The target is a PhiE125 gp8 family phage protein from Sphingomonadales.

Target sequence: MQRAIVTPADMAGAALSELKSWLAITTTRDDPGLLTLLQAALDMCEAFTGLMPLVAECTEVLAPAPTWQVLRTRPVQAIRSLARRDPAGAWRDLPAAEYAVDLLADGGGRVRVPERTGNGALRVAFTAGLAAEWASLPATLRHGIVRLAADQYEQRGTITARTAPPACVVALWQPWRRMRLA

Starting nanobody, numbered sequentially along the chain: QVQLVESGGGLVQAGDSLRLSCAASGRGFIFLVMGWFRQALGKEREFVAVITGIAGFTYYTDSVKGRFTISRDNAKNTVYLQMNSLKPEDTAVYYCARIRVLLLGKPITEKDADYWGQGTQVTVSS

The predicted pose of the binder on its target:
Amino acid sequence: MQRAIVTPADMAGAALSELKSWLAITTTRDDPGLLTLLQAALDMCEAFTGLMPLVAECTEVLAPAPTWQVLRTRPVQAIRSLARRDPAGAWRDLPAAEYAVDLLADGGGRVRVPERTGNGALRVAFTAGLAAEWASLPATLRHGIVRLAADQYEQRGTITARTAPPACVVALWQPWRRMRLA
Amino acid sequence: QVQLVESGGGLVQAGDSLRLSCAASGRGFIFLVMGWFRQALGKEREFVAVITGIAGFTYYTDSVKGRFTISRDNAKNTVYLQMNSLKPEDTAVYYCARIRVLLLGKPITEKDADYWGQGTQVTVSS
């Protein structure tokens, strides 16, 4: 199963400015490194919460099974299209009448394509994420992302690296984990 | 299981504004795709507007674009339909619904929803 982000979130605006304000940085010298840390913190937030923080256009490649298959990315905002891989390796769009889609109450999405439409892998194109822009992201998620990036920046010269988010970040993100279970 | 209750309907004059509300109960409101449909006397129930979960993307049927605005208040588990510049052809029973199927580029129909409110009447006189 493969997920690709077709249009990644732009962290160079408000998110970068917020991180620099936290670190009291007024120059642009470290901007490339800070952006890398922000992207890593976004990825960690998704790994921890199970929710993609910022809206992106995504694809996922699914097995050629005729059963309902759940997308790994949450929350799904809308499904755009499905394609099937033909024998020559090209992706061919399926007519909307040839598949079913379902948006789940936990924010997930699932698709089903009957076996009669072929036996190649499926590619689902969809939009997913909690917030369309940084400013709209819930504050506890924003604060955790900025704090994690700042912590990594301040630790970039140390001998040991952390393998889990700091306790203060976990406290900010933990309630979002529980919403999946509710 | 989601329960939906509409309110805010009534009798208004052409050109007036009206705001409909839909209170949702149940878990996971922030992830639900919510919409409004309407049914005029003797006609099929038609799509009006939809708003996606917490990200809040909106889509409208052509006849209401620029006049109607769908919004949501996730703290109150409520969806709104602000209807401006009302016309007699907007007269209908308006239904709040949870949209189960949202496929971009495809018309939304009542078959795409799985939970419905009881409806609220909107009457626009000339």

Every structure and outcome described here comes from a computed prediction of the interface, and none has been measured.

## Trial 1: R98Q

What does R98Q, a change from arginine to glutamine in the binder's CDR3, do to the starting design?

It is predicted to improve binding, and the edited design becomes the parent sequence. Arg98 hydrogen-bonds to the backbone of target Leu103, whereas Gln98 hardly reaches that residue, and binder Val33 loses contact with it too. These losses do not explain the gain.

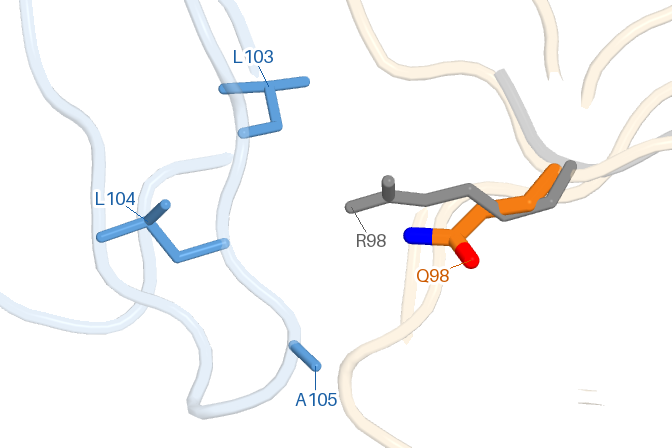
R98Q beside target Leu103, Leu104 and Ala105, with the old side chain in gray, the new one in orange and target residues in blue. Here and below, any dashes link polar atoms that lie close in one sampled model; the text goes by what most predictions agree on, which may be fewer bonds.

## Trial 2: K106S

How does the design fare when K106S puts a small polar residue in CDR3?

It comes out behind in the prediction, so Lys106 stays. The lysine rests against target Ala96, which serine only grazes. Elsewhere, binder Val33 and Thr52 gain packing against target Leu103 and Gln77, respectively, while binder Phe31 loses target Met179. A longer side chain may be useful at position 106.

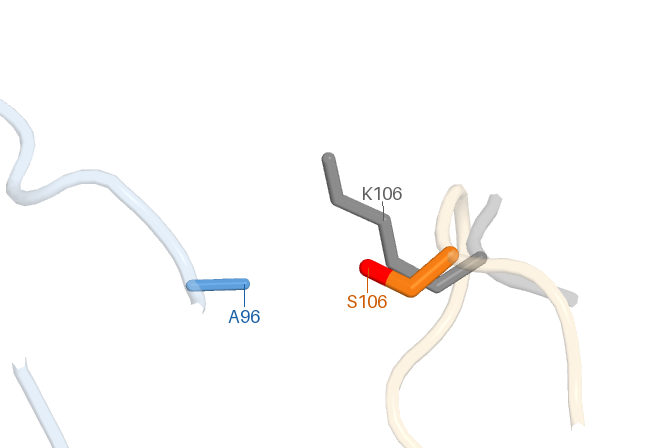
K106S beside target Ala96.

## Trial 3: R100M

What happens when R100M exchanges a charged CDR3 residue for a flexible, neutral one?

The variant is predicted to bind more weakly and is dropped. Binder Arg100 forms a salt bridge with target Asp102 and a main-chain hydrogen bond with target Leu103. Methionine keeps the hydrogen bond but cannot pair with the acid, which probably accounts for the setback. Binder Val33 also gains contact with target Leu103, and binder Phe31 parts from target Met179.

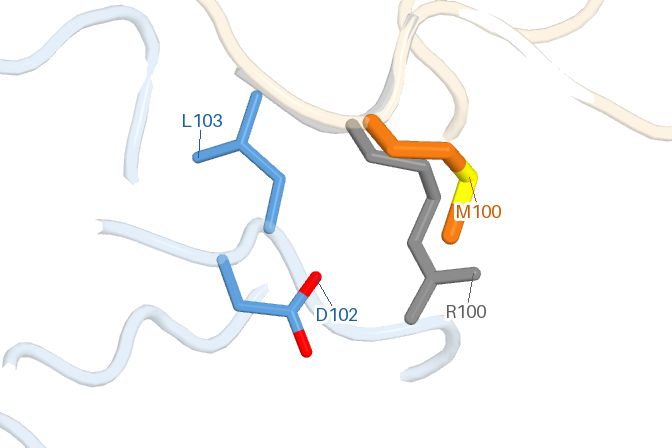
R100M with target Asp102 and Leu103.

## Trial 4: L103I

Does it matter when L103I swaps a leucine in the binder's CDR3 for its isomer?

Yes, the design is predicted to bind more tightly, and Ile103 joins the parent sequence. The leucine lies against target Ile79 and Val101, while isoleucine meets target Tyr99 and Val101. Both side chains are hydrophobic and equal in size, so branching nearer the backbone may simply fit this patch better.

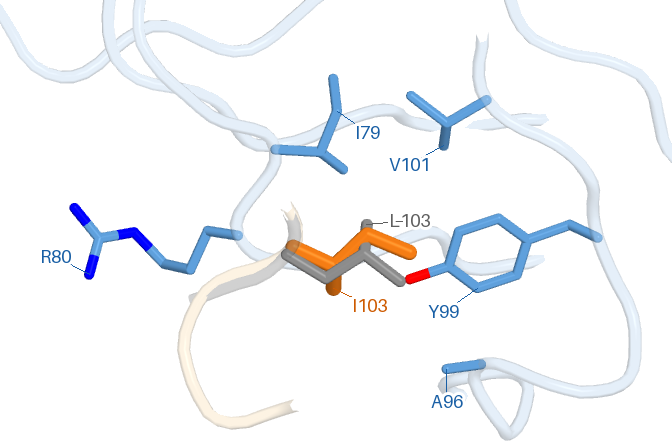
L103I among target Ile79, Arg80, Ala96, Tyr99 and Val101.

## Trial 5: A55L

What follows from A55L, which enlarges a hydrophobic side chain in CDR2?

The design falls far behind in the prediction, and Ala55 is retained. Alanine fits against target Gln77 while its backbone hydrogen-bonds to that of target Leu130. Leucine loses both interactions and touches target Ser136 instead. Its bulk probably keeps the loop from approaching closely enough for the backbones to pair.

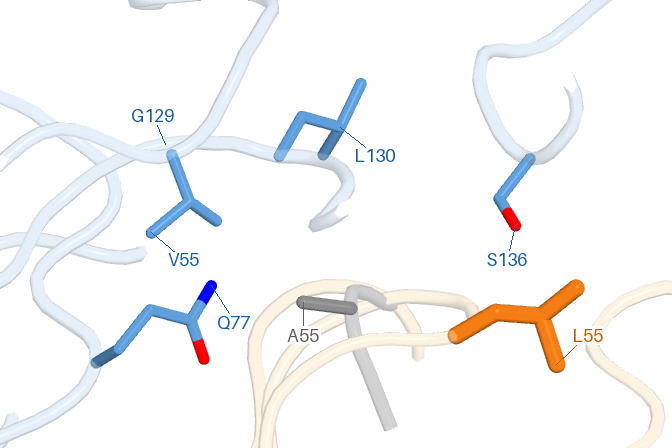
A55L with target Val55, Gln77, Gly129, Leu130 and Ser136.

## Trial 6: G28R

How does the binder respond to G28R, which adds a long, positive side chain to CDR1?

Predicted binding is about the same, so the parent sequence keeps Gly28. Glycine only brushes target Ala105. Arginine reaches target Asp106 and Ala182 and hydrogen-bonds to the backbone of target Leu181 and Ala182. The cost of ordering a flexible side chain against the end of the target chain may cancel the benefit.

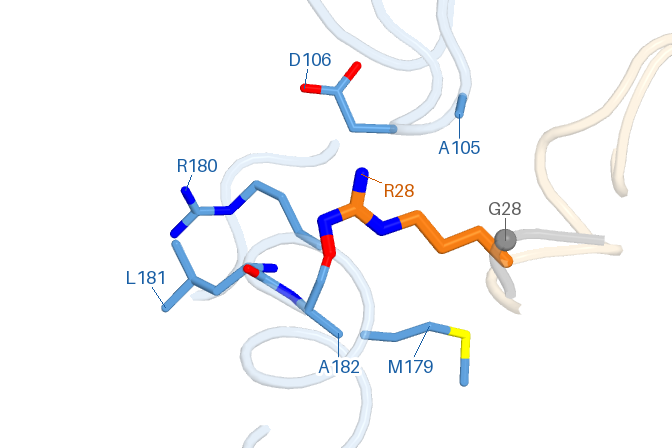
G28R near target Ala105, Asp106 and Met179 through Ala182.

## Trial 7: T52I

What is the effect of T52I, which makes a polar CDR2 position hydrophobic?

The edit is predicted to impair binding severely and is discarded. Binder Thr52 hydrogen-bonds to target Gln77, and isoleucine touches the same residue but has no hydroxyl to offer. Binder Ala55 also loses its contact with Gln77 and its backbone bond to target Leu130, suggesting that the threonine helps seat this part of the loop.

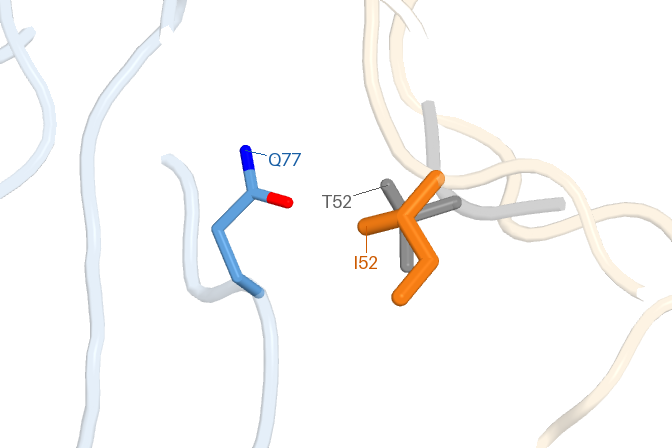
T52I beside target Gln77.

## Trial 8: R100I

Where does R100I, with its branched, nonpolar side chain in CDR3, leave the design?

It ends up far behind the parent sequence in the prediction, so Arg100 remains. The salt bridge to target Asp102 and the hydrogen bonds to the backbone of target Leu103 all disappear. Binder Leu32 loses target Ala105 and binder Ile103 loses target Tyr99, although binder Ala55 gains target Ala131. Methionine preserves the main-chain pairing, so isoleucine's larger penalty may reflect a disturbed backbone on top of the missing charge.

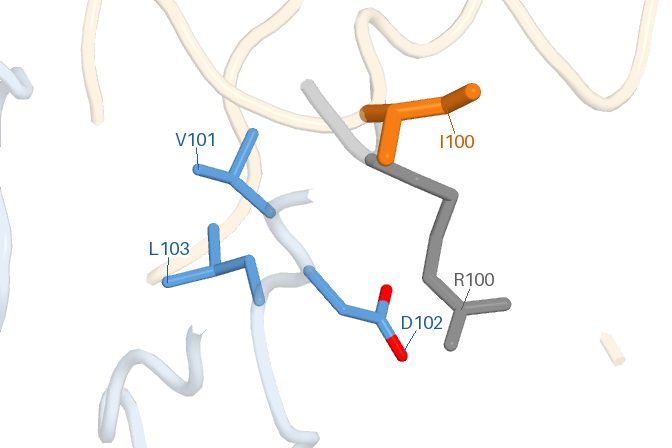
R100I with target Val101, Asp102 and Leu103.

## Trial 9: K106L

Does K106L, which trades a CDR3 lysine for leucine, make a difference?

The prediction is essentially unchanged, and the edit is not carried forward. In this comparison, both residues make only glancing contact with target Ala96. Taken with the serine result, this suggests that the charge is dispensable and that some hydrocarbon bulk is what helps.

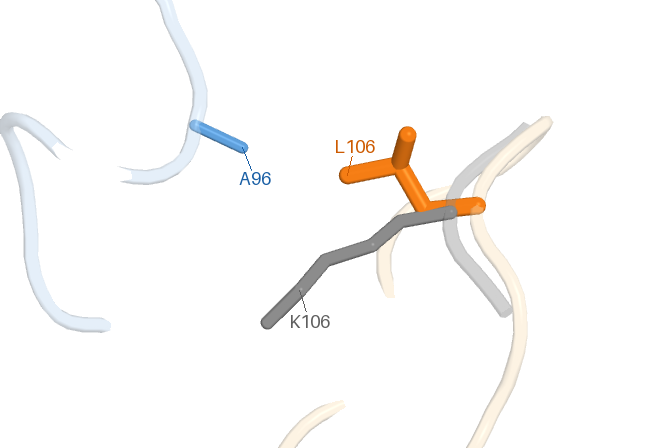
K106L beside target Ala96.

## Trial 10: F31Y

What comes of F31Y, which adds a hydroxyl to an aromatic ring in CDR1?

The two designs come out about level in the prediction, and Phe31 stays. Either ring nestles against target Leu51, Pro75, Asp106 and Gly107. The shared ring seems to provide the packing, while the hydroxyl is tolerated without adding anything evident.

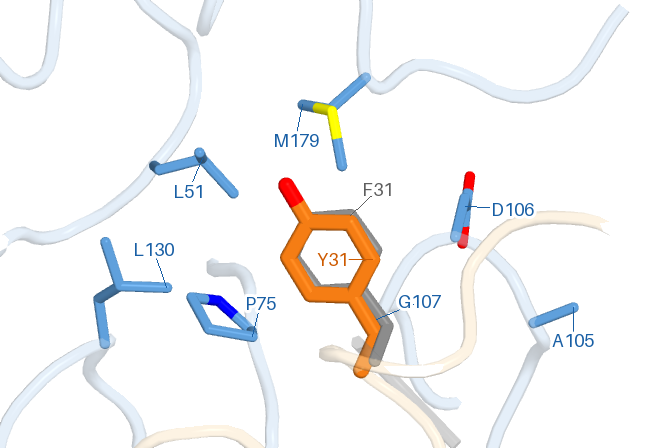
F31Y among target Leu51, Pro75, Asp106, Gly107 and their neighbors.

## Trial 11: G28D

How does a negative charge in CDR1, introduced by G28D, affect the design?

It makes little difference to predicted binding and is not kept. Like glycine, aspartate only skims target Ala105, though binder Ile30 loses contact with target Met179. With neither charge shifting the outcome, binder position 28 appears to contribute little.

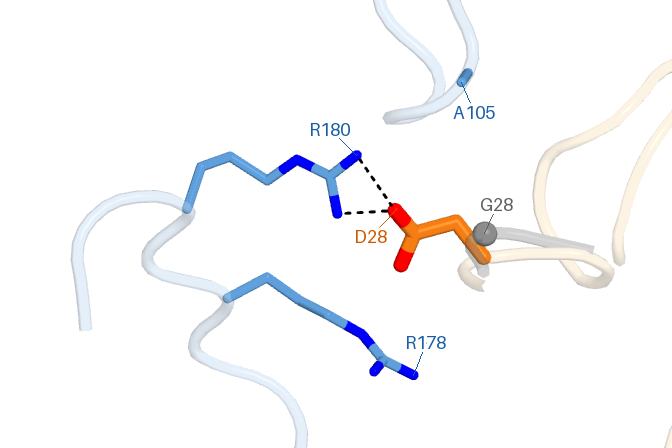
G28D near target Ala105, Arg178 and Arg180.

## Trial 12: I54M

What happens when I54M gives CDR2 a longer, unbranched side chain?

The variant comes out ahead in the prediction and becomes the parent sequence. Binder Ile54 contacts target Leu130, and methionine holds that contact while extending to target Pro138. Its reach and flexibility probably let it cover more of this nonpolar surface.

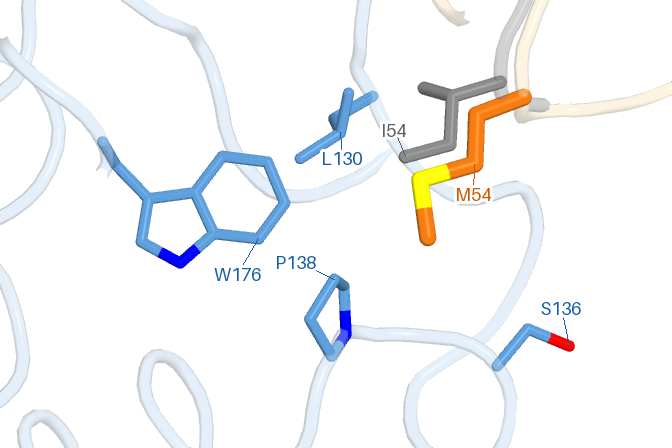
I54M with target Leu130, Ser136, Pro138 and Trp176.

## Trial 13: I103L

With Met54 in place, what does I103L do by restoring the binder's original CDR3 leucine?

The reversal is predicted to impair binding, so Ile103 is retained. Leucine keeps the contacts with target Tyr99 and Val101 and adds target Ile79. Binder Val33 gains target Leu103, but binder Val101 separates from target Val101. The result agrees with trial 4 and suggests that shape matters more here than touching additional residues.

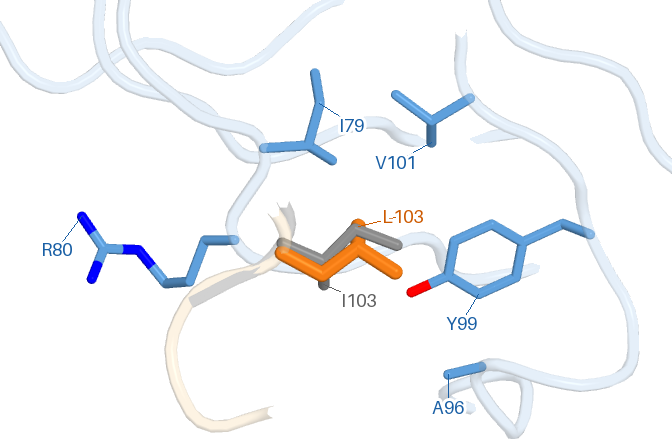
I103L among target Ile79, Arg80, Ala96, Tyr99 and Val101.

## Trial 14: R100K

How does R100K, an exchange of one basic CDR3 residue for another, turn out?

The variant is predicted to bind about as tightly as the parent sequence, which keeps Arg100. Lysine reproduces the salt bridge with target Asp102 and the hydrogen bonds to the backbone of target Leu103. Set beside methionine and isoleucine, it points to a long, positively charged side chain as the important feature.

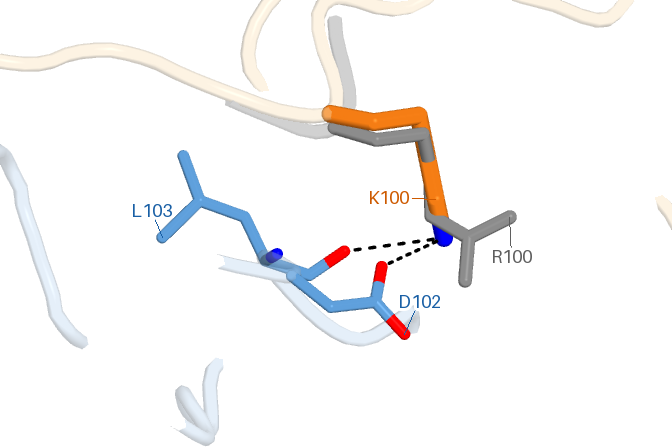
R100K with target Asp102 and Leu103.

## Trial 15: I99V

Does shortening a CDR3 side chain through I99V change anything?

Predicted binding scarcely moves, and Ile99 stays. Both isoleucine and valine have only marginal contact with target Leu103, so the carbon removed probably has little role at the interface.

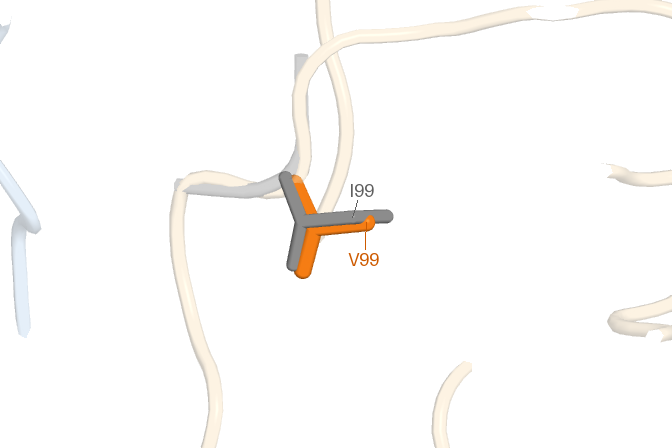
I99V, with no target residue close enough to be drawn.

## Trial 16: A55F

What results when A55F places an aromatic ring in CDR2?

The design is predicted to bind much more weakly and is set aside. Binder Ala55 contacts target Gln77 and Ala131 and bonds to the backbone of target Leu130. Phenylalanine keeps Ala131 and reaches target Ser136 and Pro138, but gives up Gln77 and the backbone bond.

Binder Met54 gains target Trp176, while binder Ile30, Phe31 and Phe57 lose target Trp176, Met179 and Gln77, respectively. As with leucine, a large side chain appears to push the loop out of position.

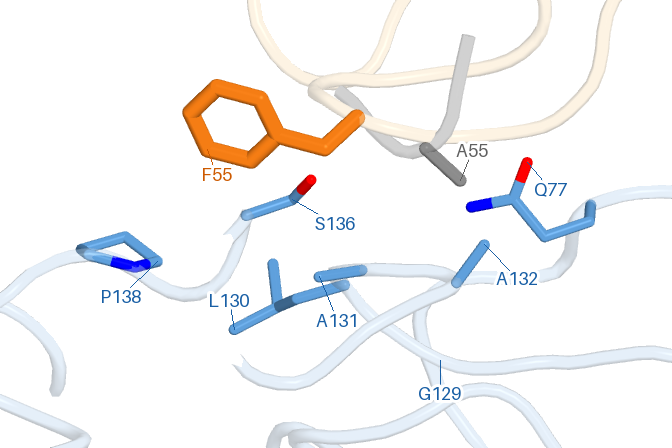
A55F with target Gln77, Gly129 through Ala132, Ser136 and Pro138.

## Trial 17: F31M

How does the design respond when F31M replaces a CDR1 ring with a flexible hydrophobic chain?

It holds roughly even in the prediction, leaving the parent sequence as it is. Methionine preserves the contacts with target Leu51, Pro75, Asp106 and Gly107, and trades target Met179 for Leu130. Aromaticity seems unnecessary so long as enough nonpolar bulk fills the site.

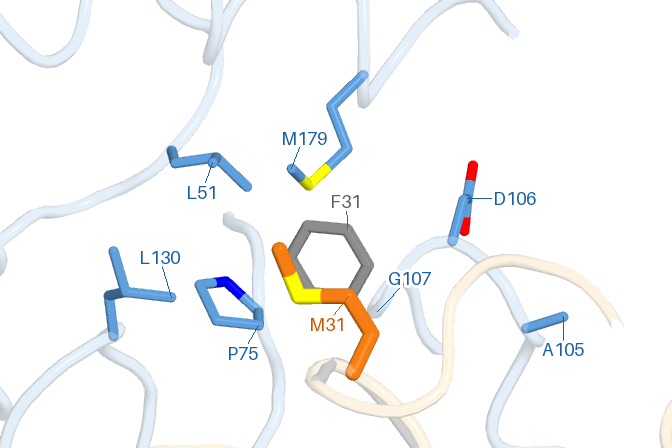
F31M among target Leu51, Pro75, Asp106, Gly107, Leu130 and Met179.

## Trial 18: F31G

What does F31G do by putting glycine at the same CDR1 position?

It is predicted to impair binding greatly, so Phe31 is kept. The ring's packing against target Leu51, Pro75, Asp106, Gly107 and Met179 vanishes, leaving faint contact with target Leu104, Ala105 and Leu181. Binder Arg100 also loses a hydrogen bond to the backbone of target Leu103, and binder Arg27 comes near the like-charged target Arg180. Since tyrosine and methionine are tolerated, the emptied site is the likely cause.

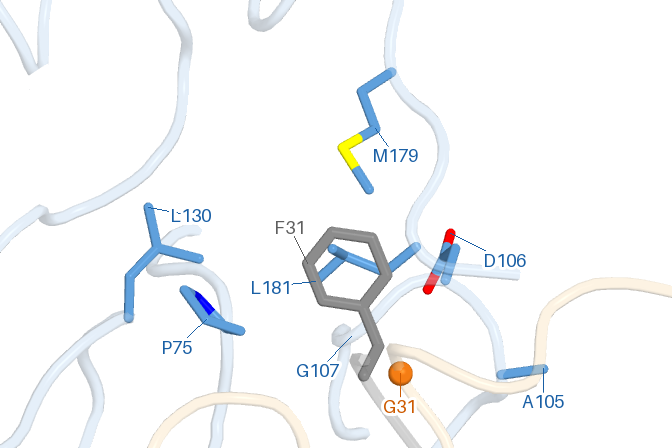
F31G near target Pro75, Ala105, Asp106, Gly107, Met179 and Leu181.

## The resulting design

The best design overall is R98Q/L103I/I54M, which comes out far ahead of the starting nanobody in the prediction and has a confidently modelled interface.

Final sequence: QVQLVESGGGLVQAGDSLRLSCAASGRGFIFLVMGWFRQALGKEREFVAVITGMAGFTYYTDSVKGRFTISRDNAKNTVYLQMNSLKPEDTAVYYCAQIRVLILGKPITEKDADYWGQGTQVTVSS

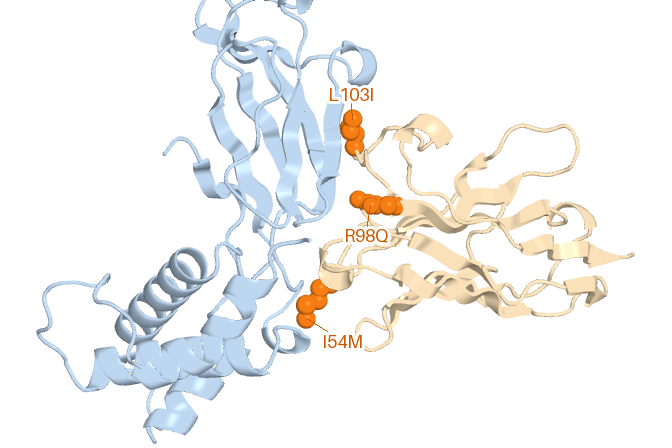
The whole final complex, with the target in pale blue, the binder in pale orange and the side chains changed by R98Q/L103I/I54M as orange spheres.

## What this target wants from a binder

In CDR3, the predictions favor arginine or lysine at position 100, paired with target Asp102 and backbone-bonded to target Leu103. They prefer isoleucine to leucine at binder position 103, against target Tyr99 and Val101. Glutamine is favored over arginine at binder position 98, for reasons the contacts do not reveal. Binder Leu102 and Leu104 pair with the backbone of target Ile79, although no trial tests them.

In CDR2, the predictions favor a close approach to target Gln77 and Leu130, with a hydrogen-bonding threonine at binder position 52, a long, hydrophobic methionine at 54 and a small alanine at 55. In CDR1, they call for a large, mostly nonpolar residue at 31 to meet target Leu51 and Pro75, and phenylalanine, tyrosine and methionine serve about equally.

The largest predicted penalties come from crowding binder position 55, emptying 31, or placing isoleucine at 52 or 100. Methionine at 100 and serine at 106 are also worth avoiding, while the edits tried at 28 and 99 make little predicted difference.